# Side-chain changes in a nanobody against an ABM domain-containing protein

Our target was an ABM domain-containing protein, or possibly just one domain of it. The site took in a helical surface, a loop rich in acidic and polar residues, and the neighbouring strands.

Target sequence: MSNIVELASFYLKKEVSLPDFFQVSDKFNSEFLSVQKGYISRKLLVNGEKWLDLVIWETMEDAQNAVKEFYNSKPALEYASFMLENEGDLLHFSVQKSY

The binder was a nanobody of 120 residues, which began as: QVQLQESGGGLVQAGGSLRLSCAASGSTALIYRMDWDRQAPGKQRELVATIRYDGSTNYADSVKGRFTISRDNAKNTVYLQMNSLKPEDTAVYYCNARFLFRTAEGSQYWGQGTQVTVSS

The two are predicted to dock like this:
Amino acid sequence: MSNIVELASFYLKKEVSLPDFFQVSDKFNSEFLSVQKGYISRKLLVNGEKWLDLVIWETMEDAQNAVKEFYNSKPALEYASFMLENEGDLLHFSVQKSY
Amino acid sequence: QVQLQESGGGLVQAGGSLRLSCAASGSTALIYRMDWDRQAPGKQRELVATIRYDGSTNYADSVKGRFTISRDNAKNTVYLQMNSLKPEDTAVYYCNARFLFRTAEGSQYWGQGTQVTVSS
């Protein structure tokens, strides 16, 4: 079965420093995401003011387990603290075809 | 999906105390904030107390010093300790759970409410 695409969209809080945001993003990646079972890759994207974390996981179970562990991770919560609450979406898609 | 079960309401004399509980079940790992709100007859619903995942709290001015919100993470339960109750605290008290991200299921959930009545 194909991998899972996680799309987590969000907006940053007002007056957030991008260098500071990238520092917490780097810590989140190295200390949380990269050590999660089934993590494959991540791209942090932006269009205008809308940010998107695109994460590839091996399985839906792995992606869901990482969501459960998110709130137990200091680096993950520090990363999330830069985001506007309730303004983003978290979606998981199963890859059906690759071209 | 999240289900919220409130309990602990009832009738109490002024000056008394009550402790409300809100037990959360279901997909609770995404909850970052729990609130207690209340609605008195003929009035708009108002925020009473908030507790965030990091333990930080906030209170309405009308209840500061009398009410305390707390959480037991092992039980996924939030409490509202209400001391020195006044007749003006009479209301239906609602529990609310909020998510950091919206999912296909939504971004916040409400309990059914529990009645608190403070007699003089």
């Amino acid at each position: 079965m194909s991998n899972i695409v996680e799309l987590a969209s969000f907006y940053l809080k007002k007056e957030v420093s991008l260098p500071d945001f990238f520092q917490v993003s780097d810590k989140f990646n190295s200390e949380f995401l990269s050590v999660q079972k089934g993590y494959i890759s991540r791209k942090l994207l932006v269009n205008g003011e809308k940010w998107l974390d695109l994460v590839i996981w091996e399985t839906m179970e792995d992606a869901q387990n990482a969501v459960k562990e998110f709130y137990n991770s200091k680096p993950a919560l520090e990363y999330a603290s830069f985001m506007l609450e309730n303004e983003g979406d978290l979606l998981h898609f199963s890859v059906q075809k690759s071209y | 999906q999240v289900q919220l079960q409130e309990s602990g309401g009832g009738l109490v004399q002024a000056g008394g105390s009550l402790r409300l509980s809100c037990a959360a079940s279901g997909s609770t790992a995404l909850i970052y904030r729990m609130d207690w709100d209340r609605q008195a007859p003929g009035k708009q619903r108002e925020l009473v107390a908030t507790i965030r995942y990091d333990g930080s709290t906030n209170y309405a001015d009308s209840v500061k010093g009398r009410f305390t919100i707390s959480r037991d993470n092992a039980k996924n339960t939030v409490y509202l300790q209400m001391n020195s109750l006044k007749p003006e605290d009479t209301a239906v008290y609602y529990c609310n759970a909020r998510f950091l991200f919206r999912t296909a299921e939504g971004s916040q959930y409400w309990g059914q409410g529990t009645q608190v009545t403070v007699s003089s």

Numbering runs sequentially along each chain, with no antibody scheme. Every structure and effect described here was computed, and none was measured.

At the start, the binder's CDR1 lay against target V67, K68 and Y71. CDR2 reached target L77 and E85, while CDR3 followed the target from M83 to L90. Each round changed the best design so far, which we'll call the working design.

## Round 1: Y32R/R102K

Once Y32R/R102K was introduced, the nanobody became a weaker predicted binder. Binder Y32 had rested against target Y71 and hydrogen-bonded to E85. Binder R102 had formed a salt bridge with target D89 and hydrogen bonds to the backbone of N86 and E87. Lysine kept the charge but lacked arginine's broad array of donors. Still, the variant could not be placed reliably, and either change might have been responsible.

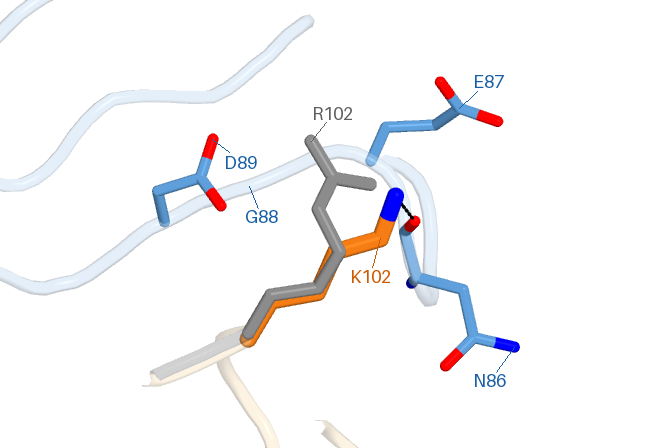
R102K is shown near target N86, E87, G88 and D89, with the old side chain gray, the new one orange and the target's residues blue. Only one of the repeated predictions is pictured each time, with dashes for its possible hydrogen bonds; only those that persist from model to model count as bonds in the text.

## Round 2: L30G/F101L

There was reason to expect that L30G/F101L made binding neither stronger nor weaker. Binder L30 had touched target V67, and binder F101 had nestled against target M83, G88, D89 and L90. Both changes removed hydrophobic surface, and without a trustworthy structure the tie went unexplained. The starting design stayed.

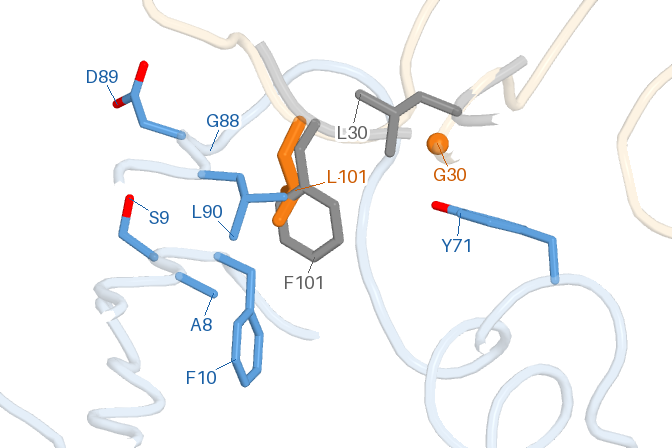
F101L and L30G are shown with target A8 to F10, Y71 and G88 to L90.

## Round 3: R102L

R102L versus the working design gave the predicted binding advantage to the working design. Leucine could neither pair with target D89 nor donate side-chain hydrogen bonds to the loop before it. That was a plausible cause, although the variant's position on the target was uncertain.

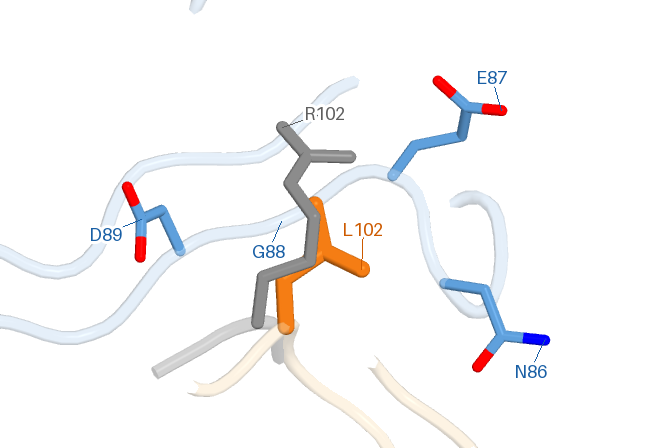
R102L is shown beside target N86, E87, G88 and D89.

## Round 4: A29S

Against the working design, A29S likely tied on predicted binding. The binder's alanine had packed against target K68, whereas serine only grazed K68 and Y71. The added hydroxyl apparently found nothing useful to do, and the change was set aside.

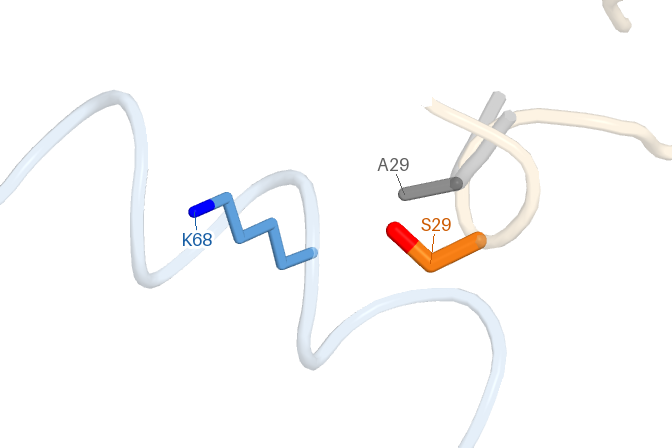
A29S is shown next to target K68.

## Round 5: F99Y

The F99Y variant's predicted affinity was roughly maintained. Binder F99 had only brushed target N86, so a hydroxyl on its ring perhaps had little to reach. No dependable arrangement emerged for the variant, and phenylalanine stayed.

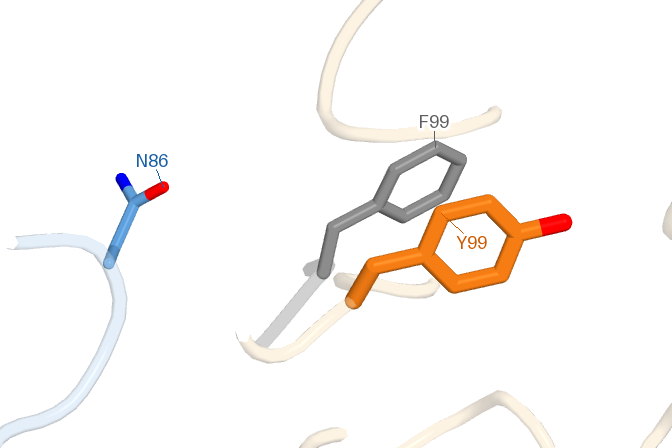
F99Y is shown near target N86.

## Round 6: R102G

With R102G introduced, the nanobody became a weaker binder in the prediction. Arginine's main chain had hydrogen-bonded to that of target G88 and L90. Glycine could in principle do the same, but it gave up the salt bridge to target D89 and probably loosened CDR3. The modelled complex was too uncertain to separate these effects.

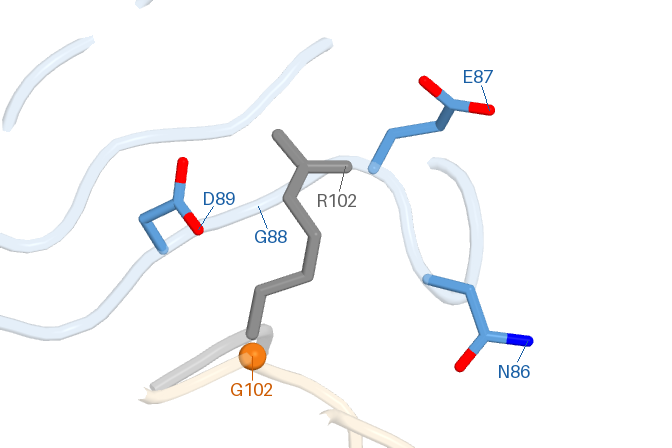
R102G is shown with the target stretch from N86 to D89.

## Round 7: F99T

F99T was expected to leave binding about where it stood. A small polar residue replaced the ring that had skimmed target N86. Although its placement was unresolved, this second tie suggested that the side chain at binder position 99 mattered little. The starting design remained the working design.

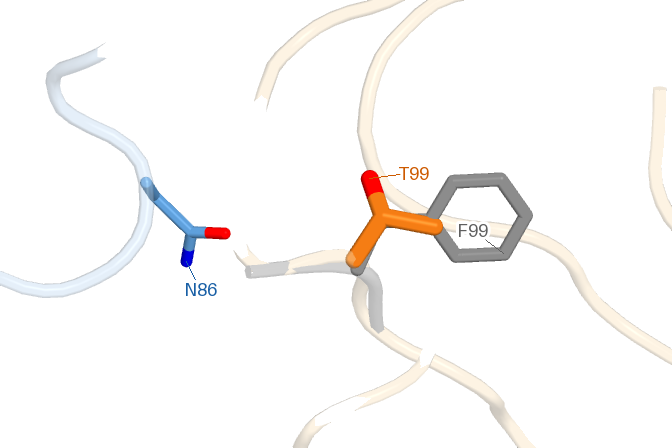
F99T is shown alongside target N86.

## Round 8: Y53V

Y53V versus the working design gave the variant a large advantage in predicted binding. Both tyrosine and valine packed against target L77, so the partner was the same. Elsewhere, the backbone of binder F99 gained a hydrogen bond to target N86, while binder Y32 lost its bond to target E85.

Why might a smaller residue help? One reading is that compact, nonpolar valine suited the leucine on this helix and let the binder's loops settle differently. Y53V was carried forward.

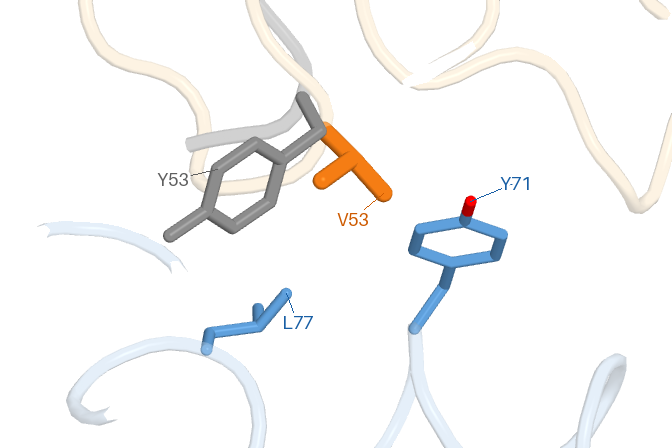
Y53V is shown with target Y71 and L77.

## Round 9: A29S

Against the new working design, A29S likely tied again on computed binding. Alanine's contact with target K68 gave way to a glancing touch between serine and target Y71. The extra polarity seemed to buy nothing, and the working design stood.

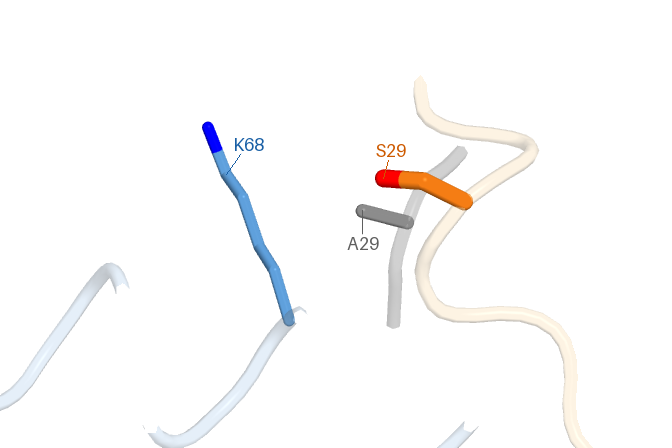
A29S is shown beside target K68.

## Round 10: A29S/T103I

The A29S/T103I variant's predicted affinity increased. Binder S29 only grazed target K68 and Y71, and binder I103, like the threonine before it, hardly reached target L90. The new contacts lay elsewhere: binder Y32 and L100 both met target A80, and the L100 backbone hydrogen-bonded to target Y71. Binder R102 lost its bond to the backbone of target N86.

Since A29S alone had just tied, the gain pointed to T103I, by itself or together with the serine, perhaps through a shift in CDR3. Both changes were kept.

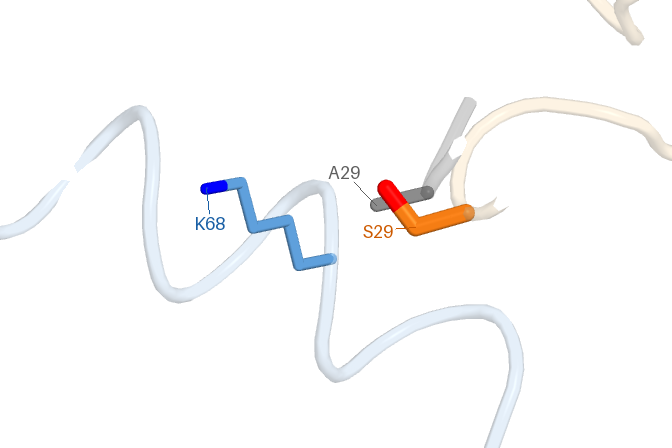
A29S is shown close to target K68.

## Round 11: A104P

Once A104P was introduced, the nanobody became a tighter predicted binder. Alanine had made no lasting contact, but proline packed against target L91, even as the backbone of binder L100 lost its hydrogen bond to target Y71. Proline's ring offered a nonpolar surface to that leucine, and its restricted backbone may also have steadied CDR3 beside the strand. It joined the working design.

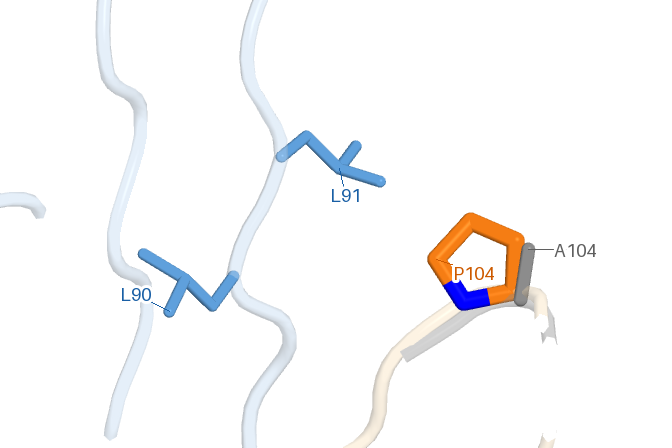
A104P is shown with target L90 and L91.

## Round 12: Y32K/D54Q

There was reason to expect that Y32K/D54Q made binding much weaker. By now binder Y32 spanned target Y71, A80 and E85, and binder D54 touched target L77. A flexible lysine may have been a poor substitute for a broad aromatic ring, even near an acidic residue. But the variant had no reliable placement, and neither change was tried alone. Both were dropped.

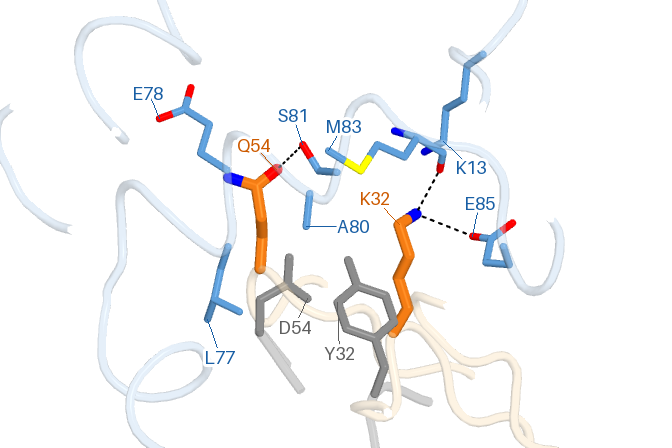
Y32K and D54Q are shown among target residues including L77, A80, S81, M83 and E85.

## Round 13: P104V

P104V versus the working design left a large predicted binding advantage with the working design. Valine did not hold proline's contact with target L91, and the losses spread along CDR3. Binder F99 lost its hydrogen bond to target N86, binder L100 left target A80, and binder F101 left target F10. Neither alanine nor valine matched proline, which suggested that its ring and rigidity counted for more than hydrophobicity alone.

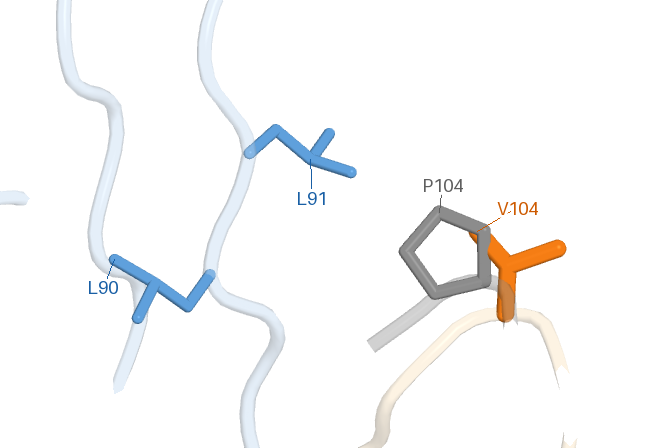
P104V is shown near target L90 and L91.

## Round 14: L30Q

Against the working design, L30Q likely won on predicted binding. At this stage binder L30 offered only a backbone hydrogen bond to target Y71. Glutamine instead lay against both V67 and Y71, and binder L100 also gained contact with that tyrosine. A longer side chain with a polar tip may have fitted this helical surface better than branched leucine. The change was kept.

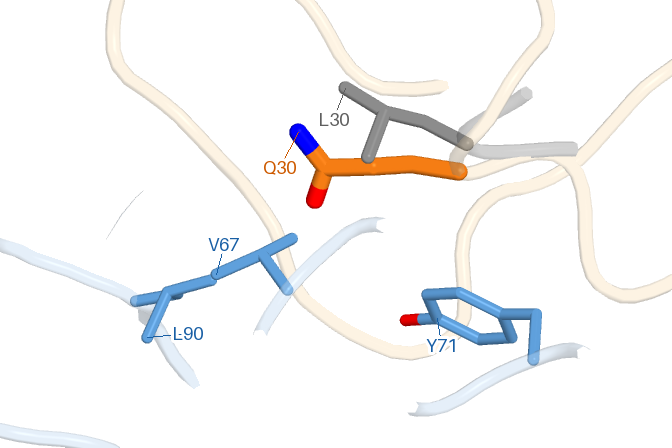
L30Q is shown with target V67, Y71 and L90.

## Round 15: S29R/F101H

The S29R/F101H variant's predicted affinity decreased sharply. Binder S29 had by now settled against target K68, whereas arginine found no steady partner, possibly because the two positive charges repelled. Binder F101 had reached target A8, F10, M83, D89 and L90. Histidine touched G88, D89 and L90 but missed the rest of that hydrophobic patch, perhaps being too polar for it.

Binder Q30 also left target V67, and binder L100 lost both its contact with target E85 and its main-chain bond to N86. Neither change could be blamed alone, and neither was kept.

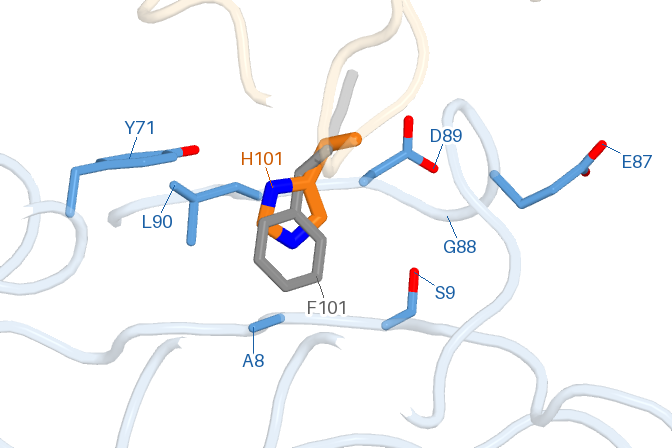
F101H is shown with target A8, S9, Y71 and E87 to L90.

## Round 16: R102T

Once R102T was introduced, the nanobody was predicted to bind more weakly. Threonine preserved the main-chain pairing with target G88 and L90, and made its own hydrogen bonds to D89 and the G88 backbone. However, the salt bridge and the bond to the target's E87 backbone disappeared, as did a backbone bond from binder S107 to target N86. A short, neutral side chain apparently could not replace arginine's reach and charge, so R102 stayed.

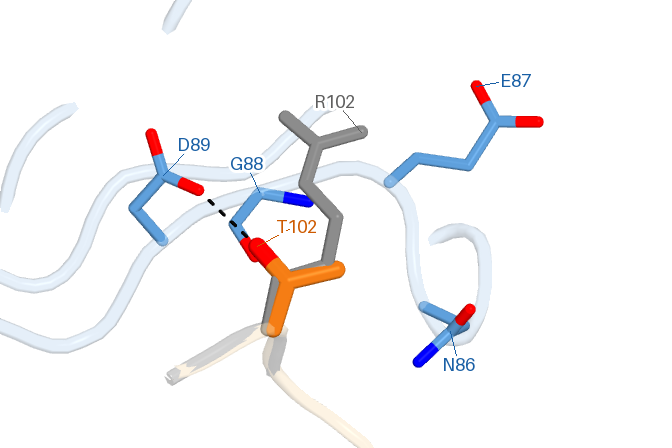
R102T is shown next to target N86, E87, G88 and D89.

## The final design and what the predictions favor

The best design overall came from round 14 and carried A29S/L30Q/Y53V/T103I/A104P. Its predicted binding was far better than that of the starting design, and its interface was modelled with confidence.

Final sequence: QVQLQESGGGLVQAGGSLRLSCAASGSTSQIYRMDWDRQAPGKQRELVATIRVDGSTNYADSVKGRFTISRDNAKNTVYLQMNSLKPEDTAVYYCNARFLFRIPEGSQYWGQGTQVTVSS

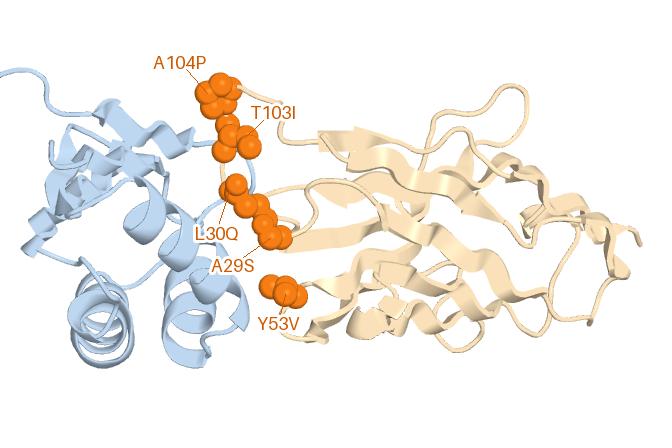
The whole final complex is shown with the target pale blue, the binder pale orange and the side chains that differ from the start as orange spheres.

So what did this target want? The predictions favored a CDR3 whose backbone paired with the target's loop and strand, through binder L100 and R102. They favored arginine at 102 for target D89, and proline at 104 against target L91. Binder F101 covered the hydrophobic patch of target A8, F10, M83 and L90, though leucine there tied in an early double change. Isoleucine at 103 was favored in the company of S29, with little direct contact.

On the helical side, the predictions favored a compact hydrophobic residue at binder position 53 facing target L77, and glutamine at 30 across target V67 and Y71. Binder Y32 and L100 shared target Y71 and A80, while binder R33 and R52 supplied positive charge for target E85.

They argued against replacing binder R102 with a shorter, neutral residue, exchanging P104 for valine, or keeping bulky tyrosine at 53. Positive residues at 29 or 32 and histidine at 101 also looked unfavorable, but only as parts of double changes. Serine alone at 29 and the side chains tried at 99 made little predicted difference.